# Shaping a minibinder against the phosphatase SixA

The target was phosphohistidine phosphatase SixA from an unclassified Oleiphilus: MIDLFLCRHGEASFDAPSDRQRPLTDAGTAKTKETILRLSKMNMSVSDIWCSDLMRAQQTAQLFSSEYSLIVEEQTFLRPDSDPERATRKLNLLRDDQTLLIVAHMPLLGELVSLLTEGHPYTSYPFQTSELVHLRGEVIASGMCDIVPV

The starting design was a minibinder of 66 residues: QLFFYAAKDLSPSEREEIVRMIREAIANGLLADDDDEDEGRDAYAAVARNIARFLRQKARRRRDWW

This is the structural model for those sequences.
Amino acid sequence: MIDLFLCRHGEASFDAPSDRQRPLTDAGTAKTKETILRLSKMNMSVSDIWCSDLMRAQQTAQLFSSEYSLIVEEQTFLRPDSDPERATRKLNLLRDDQTLLIVAHMPLLGELVSLLTEGHPYTSYPFQTSELVHLRGEVIASGMCDIVPV
Amino acid sequence: QLFFYAAKDLSPSEREEIVRMIREAIANGLLADDDDEDEGRDAYAAVARNIARFLRQKARRRRDWW
């Protein structure tokens, strides 16, 4: 079984030079730390962290990275409007010895949960900021995953 | 093709066969990490079509046993 964690970035400020550079708020940082604490109690080791190249996702991922002493990898296919099938094709390659955390955005994350659990992206899971969703499957592929209660 | 399936709605044998088909595609390099989005989409679509064909054949056989 392969475990996949999906996290929407924390609450971000609009006081920024551009959308790409919107930073986390203090509330977004605090809420993400609560999410990290919840994940740490699940007796699982995250082995890999991916995020988008937007500042709010990078900052959220860095909070997780500090907990696990991991390097965060930026991926262009994790942008808000990216095609969830592109992310799925990368996720097909996950090995049983990997536990991946993705930090990204709506609508991509909601569509990705729907695609992996229902085989289509249309139902779209309604992520809140800093919300963590746990998926599990024998392979990480369209329709082949279940949501594990956190 | 809009053929939707979810593991929870499949028999154990159907799930095992789909897992095998996907793992075999990965092992043969058909679902490789690919920089060309069009090539990656086409390879994924081919695997998806094979899965859909398999499920349609199983659904047809179940109807024949009613």

The site combined a helical stretch of the target, from E85 to L93, with patches around E118 and from E138 to M144. The binder met it with an N-terminal loop, helix 1, a middle loop and helix 2. Nothing here was measured: all structures and binding effects are computational predictions. Each variant was built on the best design so far, called the reference, and compared with it. All swaps are in the binder.

## The N-terminal loop and helix 1

The first variant paired F4W with A6I and came out far behind in the prediction. F4 had rested against the target's H120 and Y122, and A6 against its E118. Both swaps added bulk, which may have crowded the loop, but the variant could not be placed reliably, so its contacts were unknown.

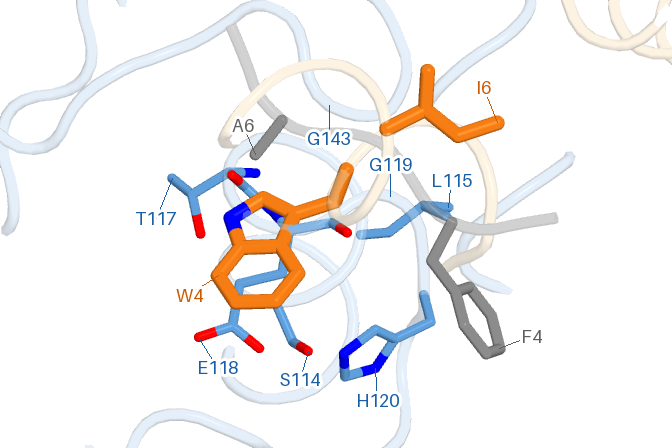
F4W and A6I overlaid on the reference pose near the target's E118, G119 and H120, with old side chains gray, new ones orange and target residues blue. In every panel, a dashed line is a polar contact in that particular model; the description keeps to bonds found in a majority of the models.

With F4I, V19N and E37D, computed binding went down sharply, and no dependable complex emerged. Position 4 lost its ring, a polar amide replaced the valine lying against the target's E138 and V139, and the acid beside its R86 became shorter. Any of these could have been responsible.

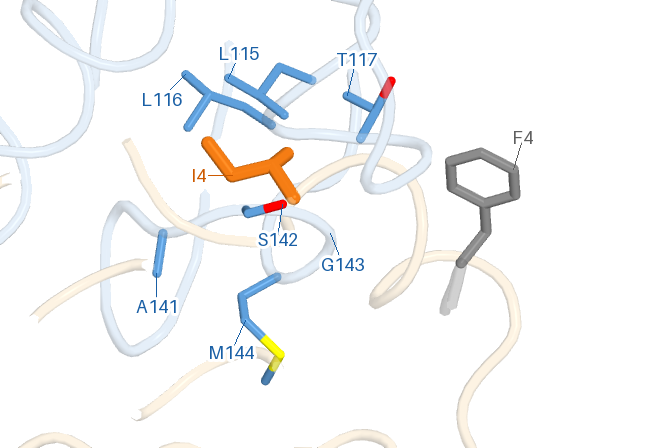
F4I overlaid on the reference pose, with target residues L115 to T117 and A141 to M144.

The modelled interface deteriorated severely under V19A and I22P. Both original residues had leaned on the target's V139. Alanine offers less hydrophobic surface, and proline cannot donate the backbone hydrogen bond a helix needs. Helix 1 may have lost both grip and shape, although the variant's placement was too uncertain to tell.

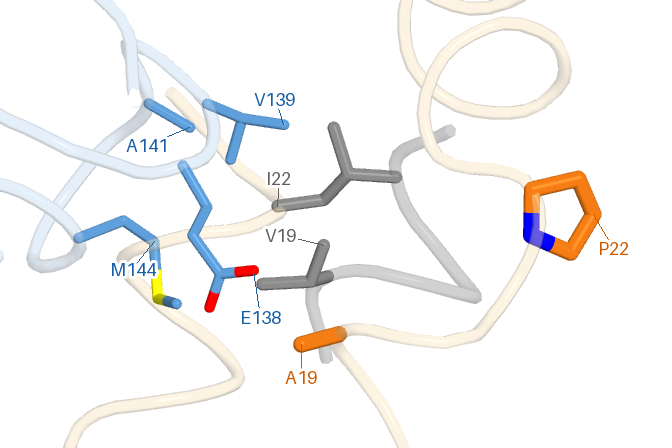
V19A and I22P overlaid on the reference pose beside the target's E138, V139, A141 and M144.

## The middle loop and the flanks of the site

D34G with G40L also came out far behind in the prediction, without a trustworthy binding position. D34 had only grazed the target's K90, and G40 its R89, so these contacts explained little. Glycine may have loosened the loop, or leucine may have lacked room on helix 2.

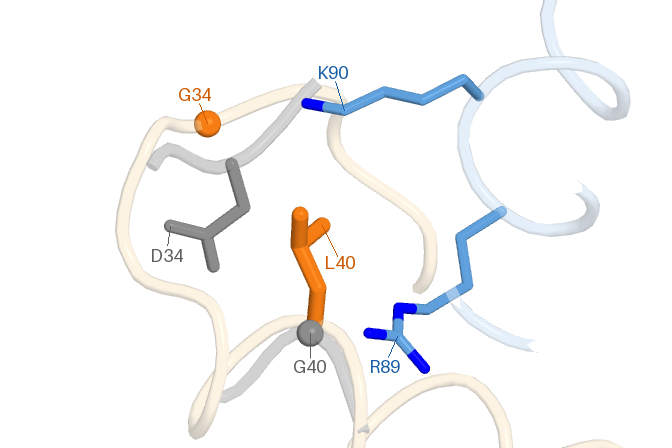
D34G and G40L overlaid on the reference pose near the target's R89 and K90.

A6W, R23K and L31P together sent computed binding steeply down and left the arrangement of the complex unresolved. Tryptophan put a large ring where alanine had met the target's E118. R23 had hydrogen-bonded to the backbone of the target's E138, which the shorter lysine might not reach. Proline constrained a loop that had brushed the target's N92 and L93.

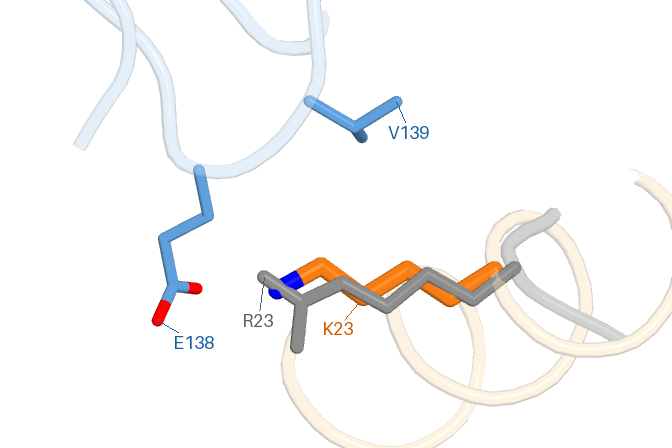
R23K beside the target's E138 and V139.

Next came F4H, I26V and G40A, and the modelled interface improved greatly. F4 had lain against the target's H120 and Y122, whereas H4 sat against G119 and H120 and hydrogen-bonded to the G119 backbone. A ring with polar nitrogens plausibly suited this exposed backbone. V26 still met the target's L93, and A40, which favors a helix more than glycine does, still skimmed R89.

Elsewhere, the binder's Y44 gained contact with the target's E85, while Y5 packed less extensively and D33 drew away from L93. No swap could be credited alone, and all three entered the new reference.

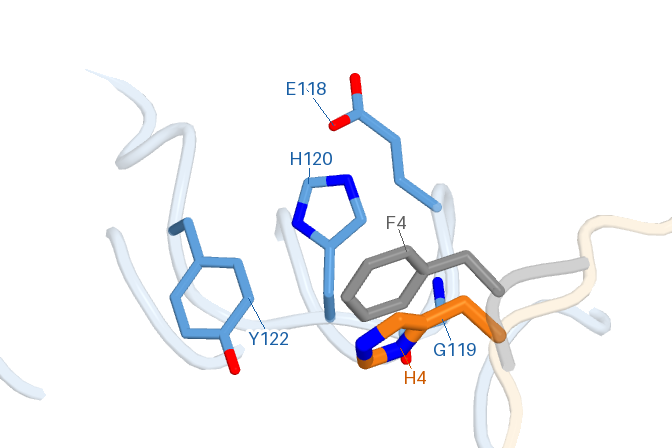
F4H with the target's E118, G119, H120 and Y122.

Computed binding went down heavily for A7S with V19Y, and no reliable placement was found. A7 had formed a backbone-to-backbone hydrogen bond with the target's G143 and touched its M144. Serine could keep that bond but would bring a hydroxyl up to a hydrophobic neighbor. Tyrosine may have been too large for the space V19 had filled beside the target's E138.

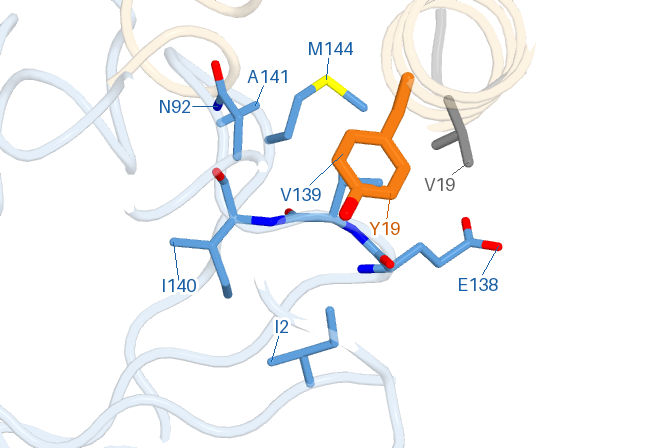
A7S and V19Y were combined, and V19Y is shown overlaid on the reference pose near the target's N92, E138 to A141 and M144.

The variant carrying Y5H and A40R came out well behind in the prediction, by a large margin and with no settled pose. Y5 had covered the target's M144 and hydrogen-bonded to its S142 backbone, roles that the smaller histidine might not fill. Arginine at 40 would also have brought positive charge near the target's R89.

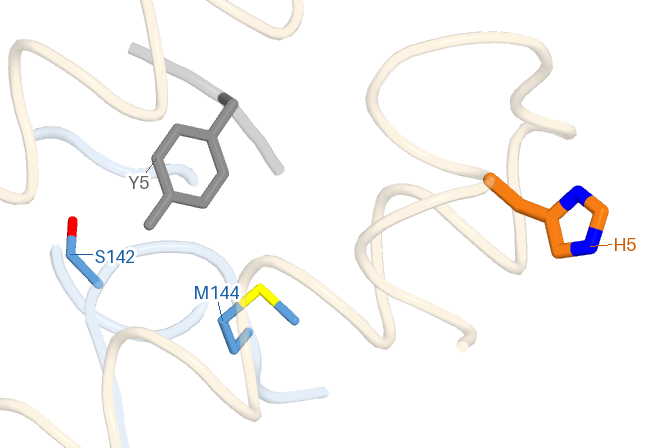
Y5H overlaid on the reference pose next to the target's S142 and M144.

Y5F, A40G and W66F made the modelled interface deteriorate drastically. F5 stayed on the target's M144 but had no hydroxyl for the bond to S142, which the binder's F3 backbone engaged instead. G40 remained marginal to the target's R89, and neither residue at 66 made a lasting contact. H4 slipped off the target's H120, and Y44 off its E85 and T88. With changes this widespread, the missing hydroxyl was only one suspect.

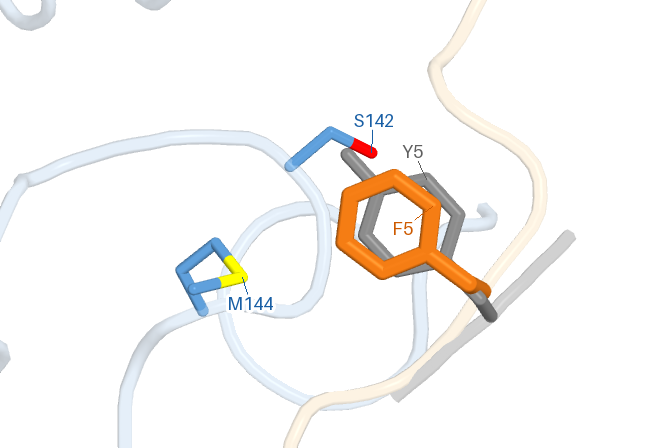
Y5F beside the target's S142 and M144.

For K8R, S11P and N28S, computed binding dropped a long way and the complex could not be modelled with confidence. None of the original residues had touched the target consistently, so direct contacts did not explain the loss. An altered backbone shape, perhaps from the proline, was one possibility.

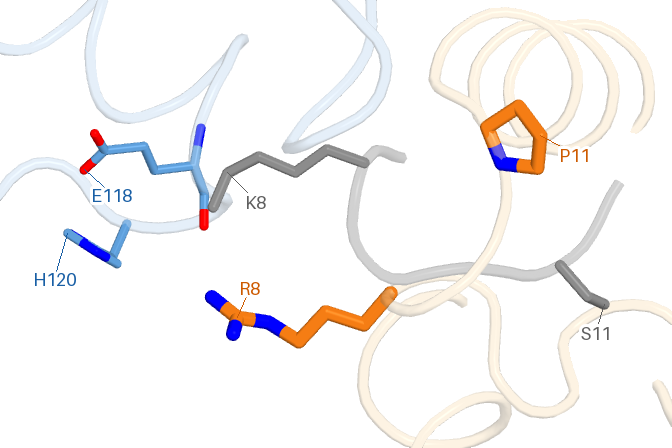
K8R and S11P overlaid on the reference pose near the target's E118 and H120.

## Helix 2 and the loop facing K90

A32S with A45Y came out ahead in the prediction. A45 had made no stable contact, but Y45 reached the target's E85, lying against it and forming a hydrogen bond. Tyrosine can cover the carbon stem of a glutamate while offering its carboxylate a donor. S32, like the alanine, only brushed the target's L93.

The binder's K8 also gained a salt bridge to the target's E118, and D33 regained contact with L93. Meanwhile H4 lost its hydrogen bond to G119, E37 its packing with R86, and Y44 its contact with T88. Both swaps were carried into the reference.

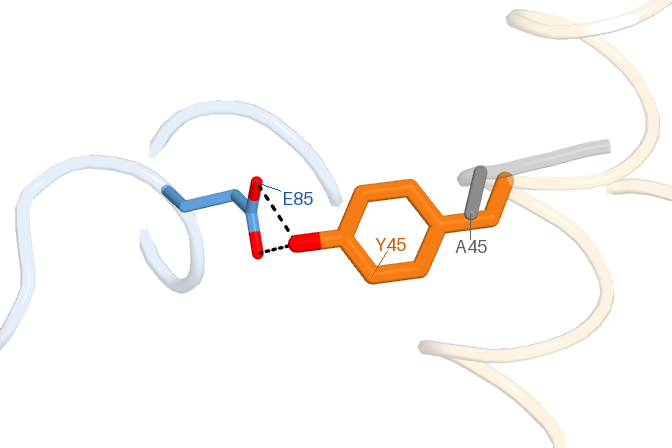
A45Y and the target's E85.

Computed binding went up again with D34T and A48Q. Where D34 had hardly met the target's K90, T34 hydrogen-bonded to it through the binder's backbone. Threonine may therefore have helped by adjusting the loop's shape. Position 48 stayed clear of the target, and D33 lost its contact with the target's L93. This pair joined the reference too.

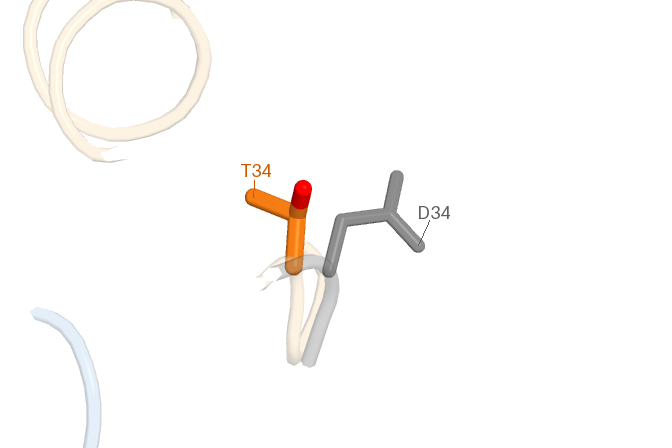
D34T, with no target residue close enough to be drawn.

D33Q, R41Y and Y44H caused a large deterioration of the modelled interface. Neutral Q33 rested on the target's L93 and gave up the salt bridge to K90. Y41 settled against the target's R89, which R41 had only skirted. H44 stayed against R89 and hydrogen-bonded to its backbone and to N92, but left E85, as did the binder's Y45. The new bonds apparently did not make up for the losses at K90 and E85.

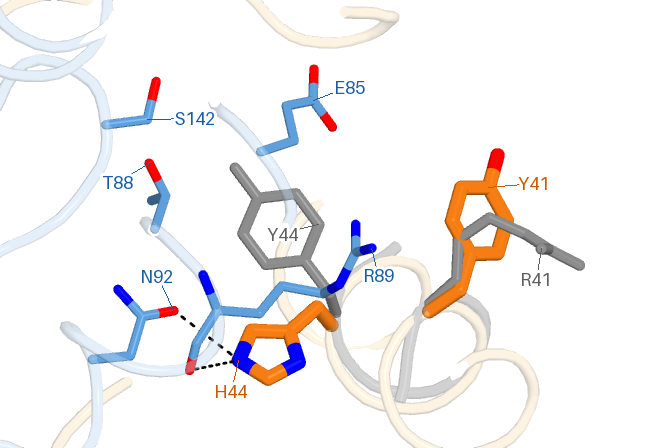
R41Y and Y44H among the target's E85, T88, R89, N92 and S142.

## Hydrophobic contacts and the rim

I18V with I22T left computed binding about level, and the reference was kept. V18 still reached the target's M144, while the smaller, more polar T22 lost the contact I22 had made with V139. That contact seemed dispensable here, which suggested that the earlier proline variant had suffered from more than its loss.

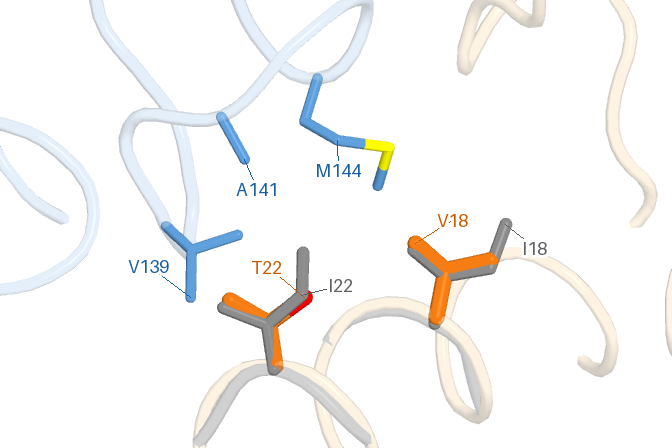
I18V and I22T near the target's V139, A141 and M144.

L2Y and Y45F came out roughly even in the prediction and were not adopted. Y2 lost the faint contact L2 had made with the target's E85. F45, lacking a hydroxyl, formed no hydrogen bond to E85 and only grazed it. That bond was thus unlikely to be the whole reason for the gain that accompanied A45Y.

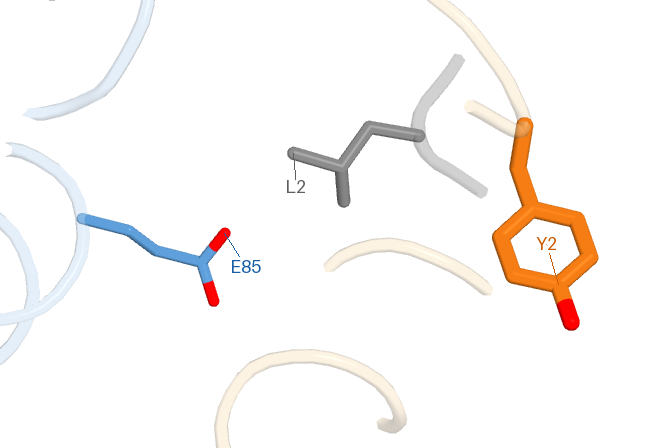
L2Y and the target's E85.

The modelled interface was essentially unchanged by Y5F with I18V, so the reference stood. Both positions touched the target's M144 before and after. In this reference Y5 no longer hydrogen-bonded to the target's S142, so its hydroxyl probably had little to contribute. The same swap had appeared in a much poorer variant, but with other partners and on a different background.

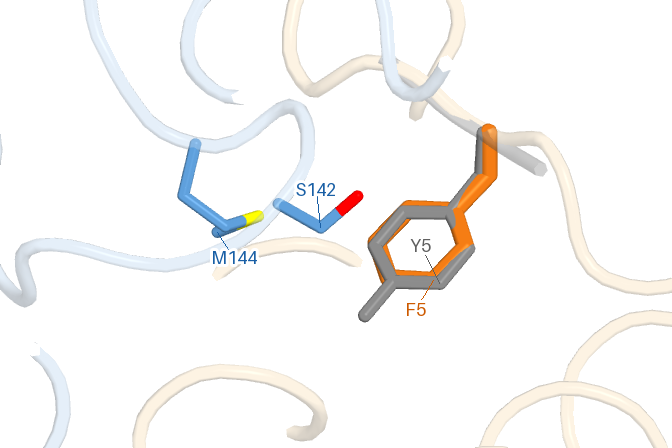
Y5F with the target's S142 and M144.

With N50A and W65P, computed binding held about steady, and neither swap was kept. Both positions lay on helix 2 without any persistent target contact, before or after. Proline was probably tolerated because position 65 was almost at the end of the chain, with little helix left to disturb.

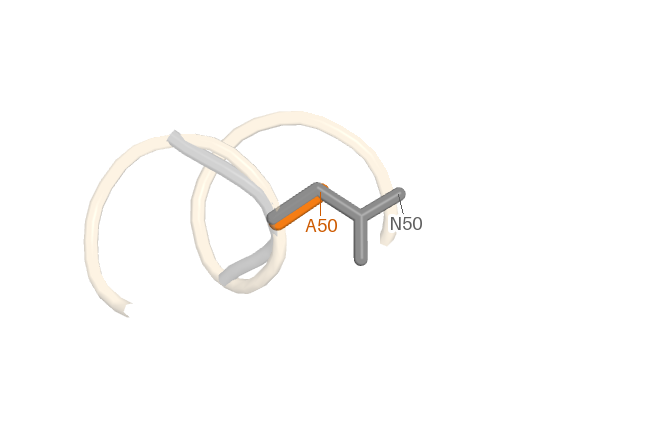
N50A, with no target residue near enough to appear.

V26I with D33Y came out behind in the prediction. I26 met the target's L93 just as V26 had. Y33 also turned to L93, abandoning the salt bridge to K90. Both variants that removed this aspartate thus traded a charge pair for packing and fell behind, which pointed to the salt bridge, although neither isolated it.

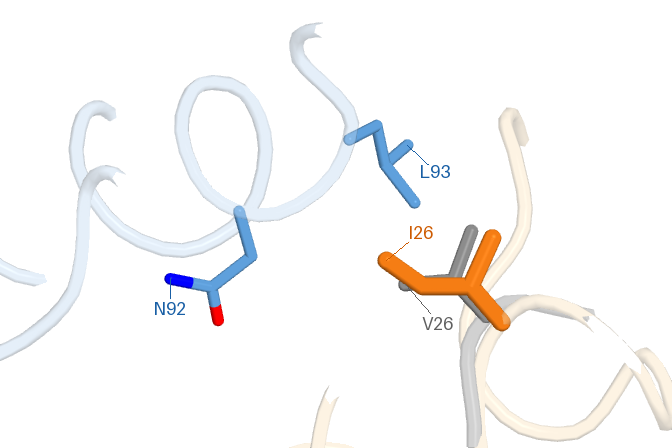
V26I beside the target's N92 and L93.

## What this target wants from a binder

The best design overall carried F4H, I26V, A32S, D34T, G40A, A45Y and A48Q. It came out far ahead of the start in the prediction, with a confidently modelled interface.

Its sequence was: QLFHYAAKDLSPSEREEIVRMIREAVANGLLSDTDDEDEARDAYYAVQRNIARFLRQKARRRRDWW

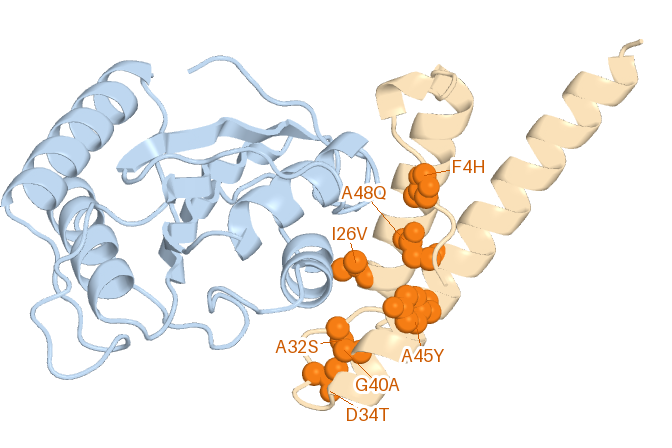
The whole final complex, with the target pale blue, the binder pale orange and side chains that differ from the start as orange spheres.

The predictions favored complementary charges across the site. In the final model, the binder's D33 paired with the target's K90, E37 with R86 and R89, K8 with E118, and R23 with D96. R23 also bonded to the target's E138 backbone, and the T34 backbone to K90. On helix 2, the favored pattern was tyrosine at 44 against the target's E85 and R89, an aromatic ring at 45, and a small alanine at 40.

In the N-terminal loop, the predictions favored histidine at 4 against the target's G119 and H120, and alanines at 6 and 7, the latter bonded through its backbone to G143. The target's M144 accepted tyrosine or phenylalanine at 5 and isoleucine or valine at 18. Valines at 19 and 26 suited the target's E138 and L93, while position 22 tolerated threonine.

The predictions argued against bulk at 6 or 40, replacing V19, removing the acid at 33, and putting proline in helix 1 or the loops. Because every swap came with others, these are patterns across variants, and none was established for a single residue.